A binder for this site on an alphaproteobacterial acyl-CoA transferase had to cover hydrophobic side chains spread across several strands and their flanking loops, while accommodating the glutamates and arginines among them. The candidate was a 64-residue minibinder that met this surface with two helices. All structures and outcomes here were computed predictions, with nothing measured at the bench.

Target sequence: MPTPRETILTALADLLRTIPHAPVLRGEVLPERIPPAGLMILRDGNPGEPAVTLSPLTYHFQHRAELEVIVQSAMERDALFYALCAQIGAVIAADRTLRGLCDWVEPEGAEPVDLPVEGAASLKAGIIPIILHYATREPLV

Starting binder: SEELRRRLEELYAEMISLLQELFLGEPESGEEAPQIFAAFRDVFREYISVQRQLVAVEAAENNN

Backbone model:
Amino acid sequence: MPTPRETILTALADLLRTIPHAPVLRGEVLPERIPPAGLMILRDGNPGEPAVTLSPLTYHFQHRAELEVIVQSAMERDALFYALCAQIGAVIAADRTLRGLCDWVEPEGAEPVDLPVEGAASLKAGIIPIILHYATREPLV
Amino acid sequence: SEELRRRLEELYAEMISLLQELFLGEPESGEEAPQIFAAFRDVFREYISVQRQLVAVEAAENNN
């Protein structure tokens, strides 16, 4: 049986995969080329230090997962990047609890980096932190 | 903060070099492309980490 943490991360990846055309990778082999609609890579990130409550003993995490967003386009790089970010925000806003697995899910803003390629389309990449608020009875799950 | 800025410049140059290999290189070795992309991903993550450190250091320096 998967842990609550694994269940939550799987649910987040599945939610992000409802975004059309841009794949979401979580541990898969990296592609040879950036897909036309962009690429998202979900990192499990850092559960952080839990806050602990008693009666019963409960560990409350603000788990910082990270979503890497990468686009490449000769003509539409910025538009593609920000459209993908908007879709990420929209799918999370439609399900802030991952169907009840989390207390809430909060994406933070990306700080993108422009990466020009000589004689070819520029690449734009950023990392969107996604804060997962959930509680467990066990600190390692 | 001068060391962090120098490090950012090095990492940015490495990212550009890796992308040039990936997108402008000859396709004679398709198996190398995923390894080059993985290397790019690692450098990119370090770049973001150093960038965050620089922001924190400069914030502390401005608190004179």
């Amino acid at each position: 049986m998967p842990t609550p943490r694994e269940t939550i991360l799987t649910a987040l990846a599945d939610l992000l995969r409802t975004i059309p055309h841009a794949p979401v990778l979580r541990g898969e082999v990296l592609p040879e080329r950036i897909p036309p609609a962009g690429l998202m890579i979900l990192r499990d990130g850092n559960p952080g230090e839990p806050a602990v409550t008693l009666s019963p003993l409960t560990y409350h995490f603000q788990h910082r997962a990270e979503l890497e967003v990468i686009v490449q386009s000769a003509m539409e790089r910025d538009a593609l990047f920000y459209a993908l970010c908007a879709q990420i925000g929209a799918v999370i806003a439609a399900d802030r609890t991952l169907r009840g697995l989390c207390d809430w899910v909060e994406p933070e803003g990306a700080e993108p980096v422009d990466l020009p390629v000589e004689g070819a389309a520029s690449l734009k990449a950023g990392i969107i932190p996604i804060i997962l608020h959930y509680a467990t009875r066990e600190p390692l799950v | 903060s001068e060391e962090l800025r120098r490090r950012l410049e090095e990492l940015y140059a490495e990212m550009i070099s890796l992308l040039q290999e990936l997108f402008l290189g000859e396709p004679e070795s398709g198996e190398e492309a995923p390894q080059i992309f993985a290397a790019f991903r690692d450098v990119f993550r370090e770049y973001i980490s150093v960038q965050r450190q620089l922001v924190a250091v400069e914030a502390a320096e401005n608190n004179n």

The first variant combined tyrosine in place of Phe23, tyrosine in place of Phe44 and glycine in place of Arg45, and was inferior to the start by the score. The phenylalanines had covered target residues including Leu123 and Ile127, while Arg45 had paired with the target's Glu66 and Glu68. No reliable binding mode emerged. Buried hydroxyls, lost salt bridges or a helix loosened by glycine could each have been responsible.

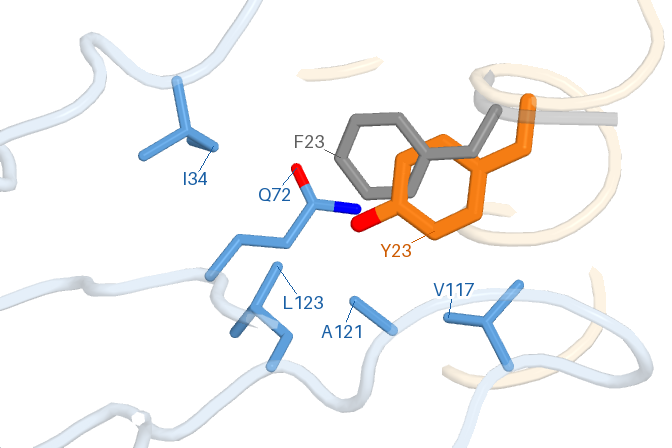
Tyrosine (orange) in place of Phe23 (gray), overlaid on the earlier pose, with target Gln72, Val117 and Leu123 in blue. Here and below, any dashes link polar atoms that lie close in one sampled model; some don't hold up in repeat predictions, and the text doesn't count them.

Valine in place of Leu24, on the first helix, was far superior by the score and was carried forward. Leucine had rested against the target's Val117 and Glu118, whereas valine met Gly119, and the binder's Gln20 gained a hydrogen bond to the backbone of target Glu118. The shorter side chain probably let the helix settle closer to this loop.

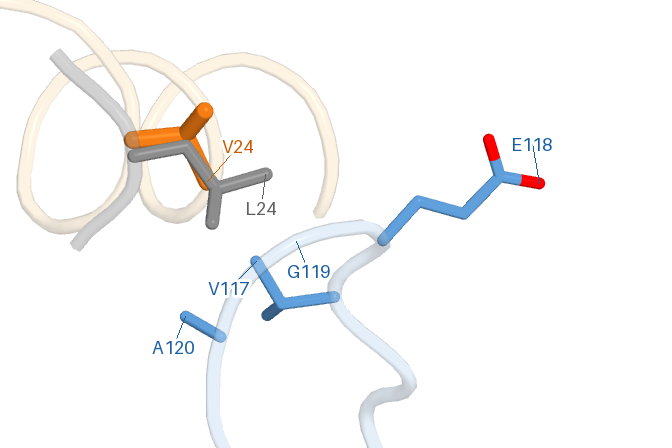
Valine in place of Leu24, beside target Val117, Glu118 and Gly119.

Tyrosine in place of Arg41, on the second helix, scored as far inferior to the best design so far. It still touched the target's Leu30 and Ile41, but traded a salt bridge with Glu68 for a hydrogen bond. Although salt bridges formed elsewhere, the binder's Gln20 and Val24 lost their new loop contacts, suggesting that the ring had shifted the binder.

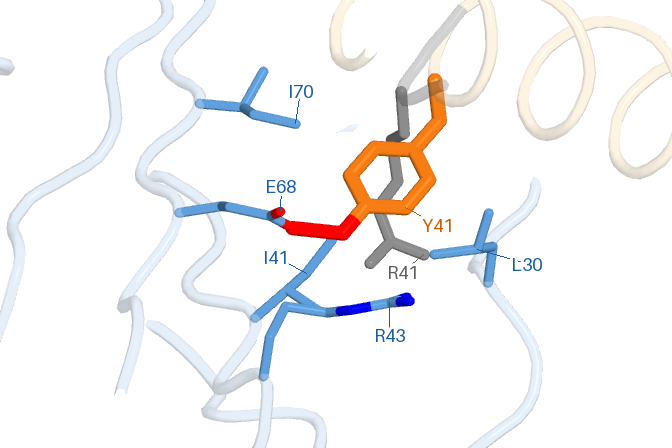
Tyrosine in place of Arg41, with target Leu30, Ile41 and Glu68.

With phenylalanine in place of Tyr12, the design was far inferior by the score. This first-helix tyrosine had lain against the target's Val113 and Leu115 and hydrogen-bonded to the backbone of Asp114. Removing just its hydroxyl left the binder's placement uncertain, so that bond was probably an anchor.

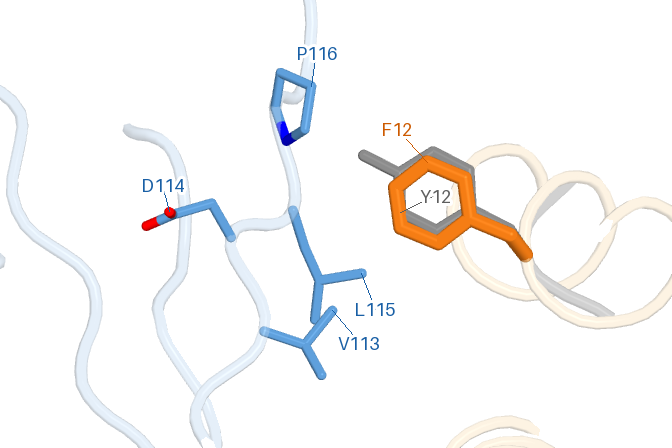
Phenylalanine in place of Tyr12, overlaid on the earlier pose near target Val113, Asp114 and Leu115.

Tryptophan in place of Ala38 also proved far inferior. The alanine, on the second helix, had only grazed the target's Leu30, and the variant had no dependable docked structure. There may simply have been no room for an indole ring.

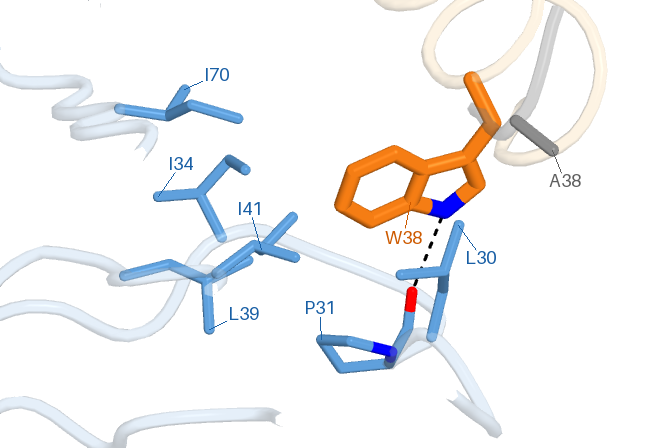
Tryptophan in place of Ala38, near target Leu30, Pro31 and Ile34.

Putting tyrosine in place of Arg52 gave a far inferior score. This second-helix arginine had sat near the target's Arg64, so removing its charge might have relieved repulsion, yet the complex could no longer be modelled with confidence. The earlier contacts did not explain this.

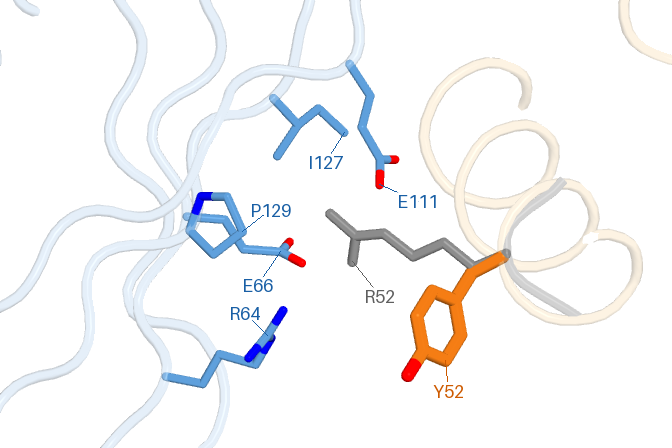
Tyrosine in place of Arg52, overlaid on the earlier pose near target Arg64, Glu66 and Ile127.

The variant with tryptophan in place of Ile16 was far inferior by the score. Isoleucine had fitted the first helix against the target's Leu115 and Pro116. No convincing arrangement was found with tryptophan, whose bulk likely held the surfaces apart.

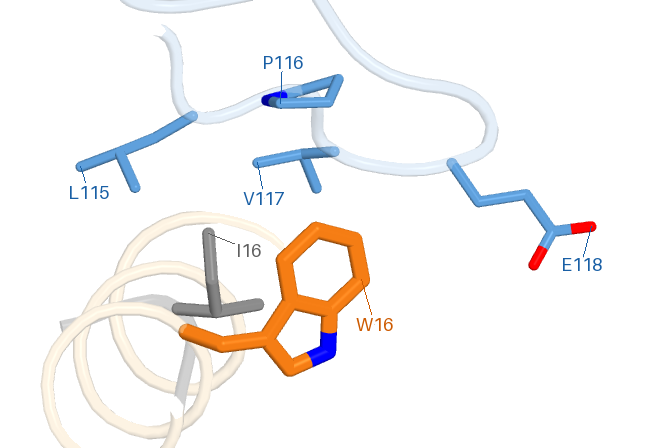
Tryptophan in place of Ile16, beside target Leu115 and Pro116.

Arginine in place of Glu14, leucine in place of Arg41 and arginine in place of Val55 were together superior by the score, and all were kept. Position 14 made no lasting target contact either way. Leu41 preserved the packing against the target's Leu30 and Ile41, giving up the Glu68 salt bridge but removing a positive charge beside Arg43. The binder's Arg55 newly paired with target Glu111.

Its Arg45 and Arg52 also gained salt bridges to target Glu68 and Glu66, respectively, although both had appeared in the inferior tyrosine variant at position 41 too. Better charge matching without a bulky ring was a plausible explanation, but no single change could be credited.

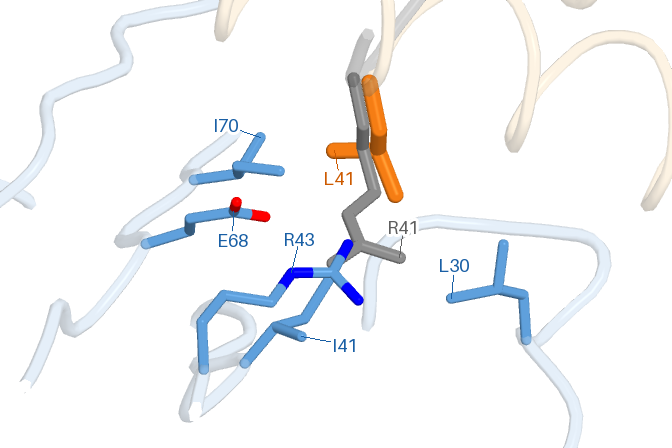
Leucine in place of Arg41, with target Leu30, Ile41, Arg43 and Glu68.

Isoleucine in place of Phe44 was far inferior to this new best design. The ring had extended from the second helix over the target's Ala125, Gly126 and Ile127, and without it the binder found no well-defined position. A shorter, branched side chain probably could not fill the space above the small alanine and glycine.

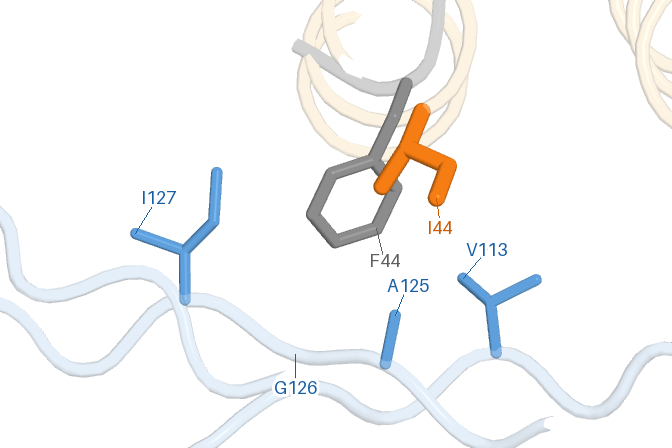
Isoleucine in place of Phe44, with target Ala125, Gly126 and Ile127.

Serine in place of Phe23 came out inferior by the score. Phenylalanine had reached from the first helix to the target's Arg33, Gln72 and Leu123, while serine merely brushed the loop around Val117. The binder's Val24 and Phe37 lost some packing too, consistent with the ring steadying this end of the interface.

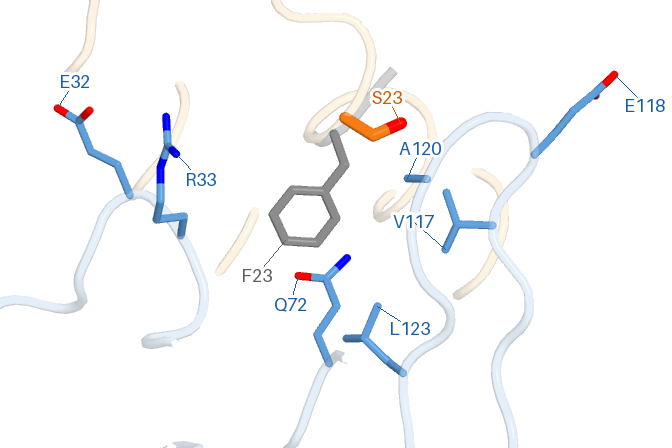
Serine in place of Phe23, among target Arg33, Gln72, Val117 and Leu123.

Arginine in place of Tyr12, glutamate in place of Ser29 and tyrosine in place of Phe37 made a far inferior variant. Ser29, in the binder's loop, had no stable partner, but Phe37 had nestled among the target's Leu30, Pro31, Ile34, Leu39 and Ile70. The docking became uncertain, perhaps through losing Tyr12 or pushing a hydroxyl into that hydrophobic cluster.

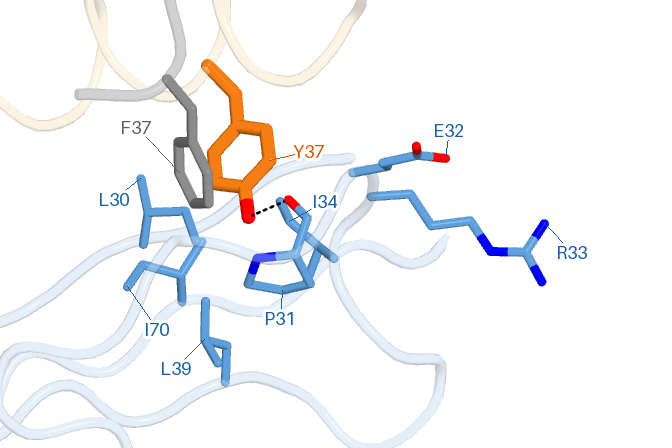
Tyrosine in place of Phe37, among target Leu30, Ile34, Leu39 and Ile70.

Arginine in place of Pro34 was superior by the score and joined the best design so far. Proline, early in the second helix, had only leaned on the target's Glu32. Arginine formed a salt bridge with that glutamate and lay along the neighboring Val29 and Leu30, while the binder's Phe44 picked up target Glu68 and Val113. A long aliphatic stem with a positive tip seemed to suit this partly greasy, partly acidic loop.

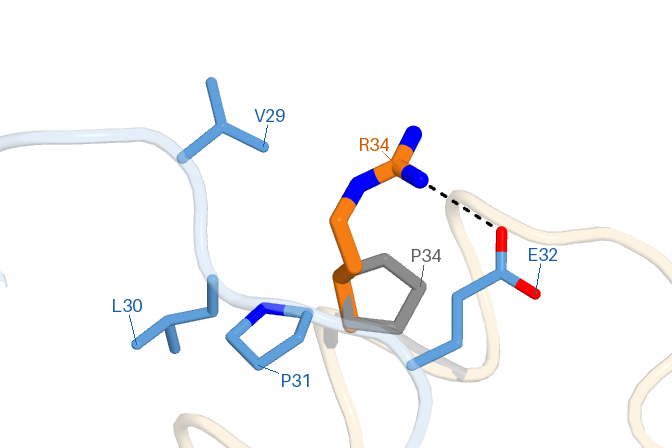
Arginine in place of Pro34, beside target Val29, Leu30 and Glu32.

By the score, proline in place of Leu19 was far inferior. Leucine had covered the target's Leu115, Val117 and Leu123, whereas proline scarcely reached the latter two. The binder's Tyr12 also lost its packing and hydrogen bond. Proline lacks the amide hydrogen that helical bonding needs, so it may have distorted the first helix.

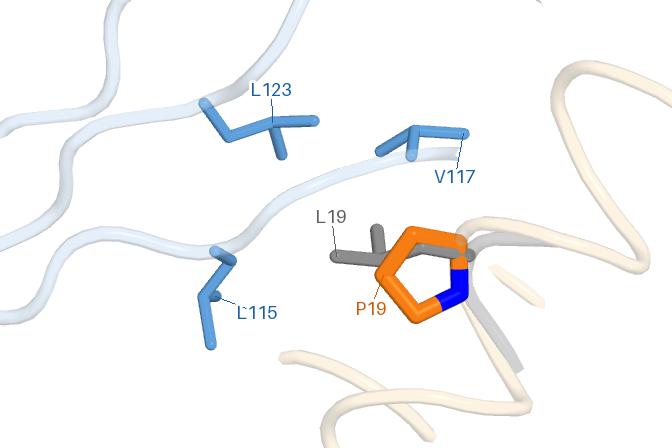
Proline in place of Leu19, with target Leu115, Val117 and Leu123.

A variant carrying tryptophan in place of Leu41, leucine in place of Phe44 and leucine in place of Tyr47 scored as far inferior. Tryptophan packed against the target's strands and hydrogen-bonded to Glu68, but both new leucines only skimmed the surface around target Val113, where the rings had rested. The binder's Ile16 and Leu19 also left target Leu115, suggesting that redistributing bulk on one helix had displaced the other.

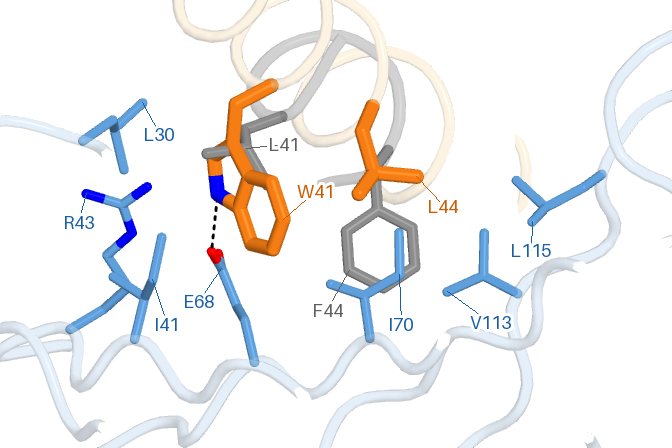
Tryptophan in place of Leu41 and leucine in place of Phe44, with target Ile41, Glu68 and Val113.

Glutamine in place of Arg34, isoleucine in place of Phe37 and valine in place of Phe44 were jointly far inferior. Glutamine exchanged the salt bridge for a hydrogen bond to the backbone of target Leu30. Isoleucine no longer reached the target's Leu39 and Ile70, valine missed its Gly126 and Ile127, and the binder's Tyr12 lost its hydrogen bond. Any of these losses could have contributed.

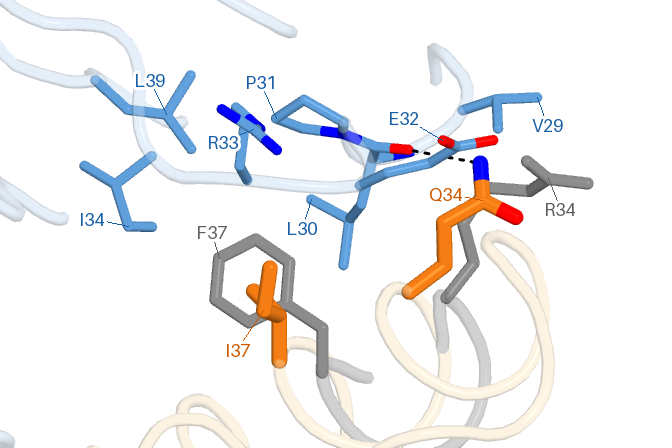
Isoleucine in place of Phe37 and glutamine in place of Arg34, with target Leu30, Glu32 and Ile34.

Glutamate in place of Gln20, proline in place of Gly30 and phenylalanine in place of Tyr47 left the score about level and were not retained. Positions 20 and 47 still met the target's Val117 and Val113, respectively, and proline touched its Glu32 more fully than glycine had. The hydroxyl at position 47 appeared dispensable, at least in this combination.

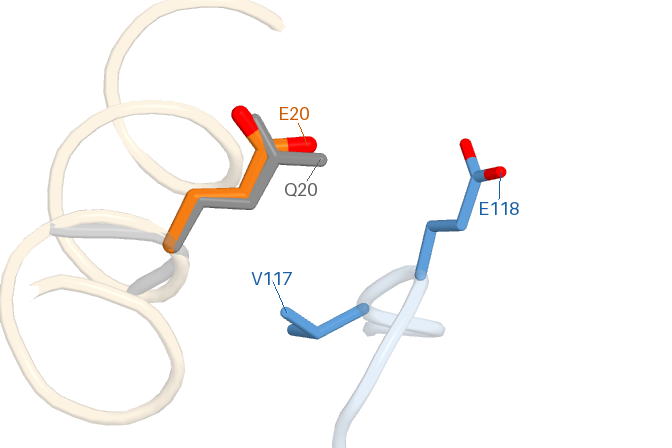
Glutamate in place of Gln20, beside target Val117 and Glu118.

Methionine in place of Phe37 roughly tied with the best design so far, so phenylalanine stayed. Methionine kept the target's Leu30 and Ile34 and added Arg33, but gave up Pro31, Leu39 and Ile70, while the binder's Arg34 slipped off target Val29. A long, flexible hydrophobic chain apparently made an adequate substitute.

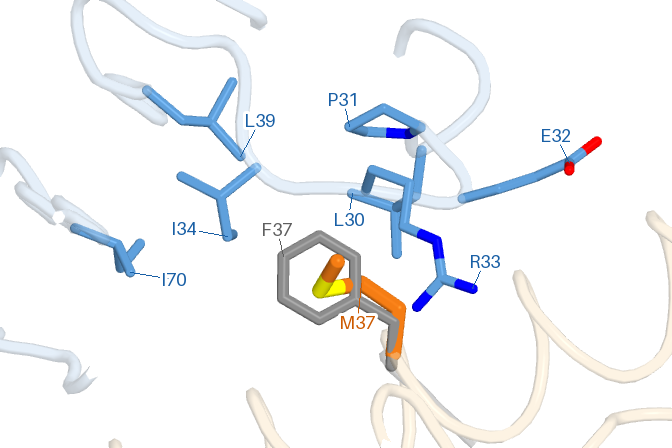
Methionine in place of Phe37, among target Leu30, Arg33, Ile34 and Leu39.

The best design overall had arginine in place of Glu14, Pro34 and Val55, valine in place of Leu24 and leucine in place of Arg41. It was far superior to the start by the score, with a confidently predicted interface.

Final binder: SEELRRRLEELYARMISLLQELFVGEPESGEEARQIFAAFLDVFREYISVQRQLRAVEAAENNN

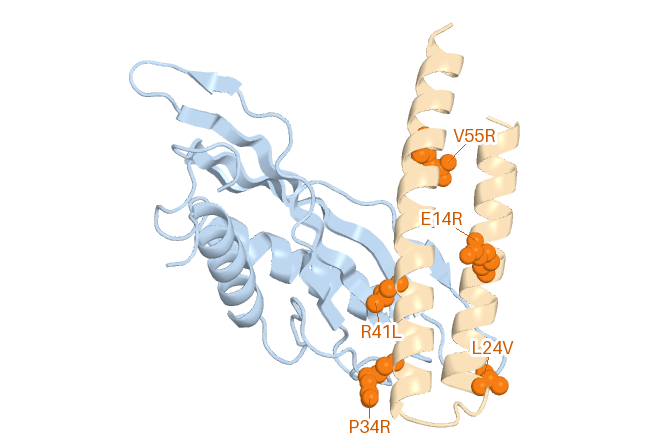
The final complex, with the target pale blue, the binder pale orange and side chains that differ from the start as orange spheres.

On the binder's first helix, the predictions favored tyrosine at 12 for its bond to the target's backbone, aliphatic side chains at 16 and 19 over target Leu115, phenylalanine at 23 and compact valine at 24. On the second, they favored phenylalanine or methionine at 37, a small residue at 38 and phenylalanine at 44. Around this core, arginines at 34, 45, 52 and 55 met target glutamates, although Arg55 and the neutral Leu41 were supported only as part of a combined change. The predictions argued against bulky rings at 16, 38, 41 or 52, proline at 19, and shrinking the aromatic side chains at 23 and 44.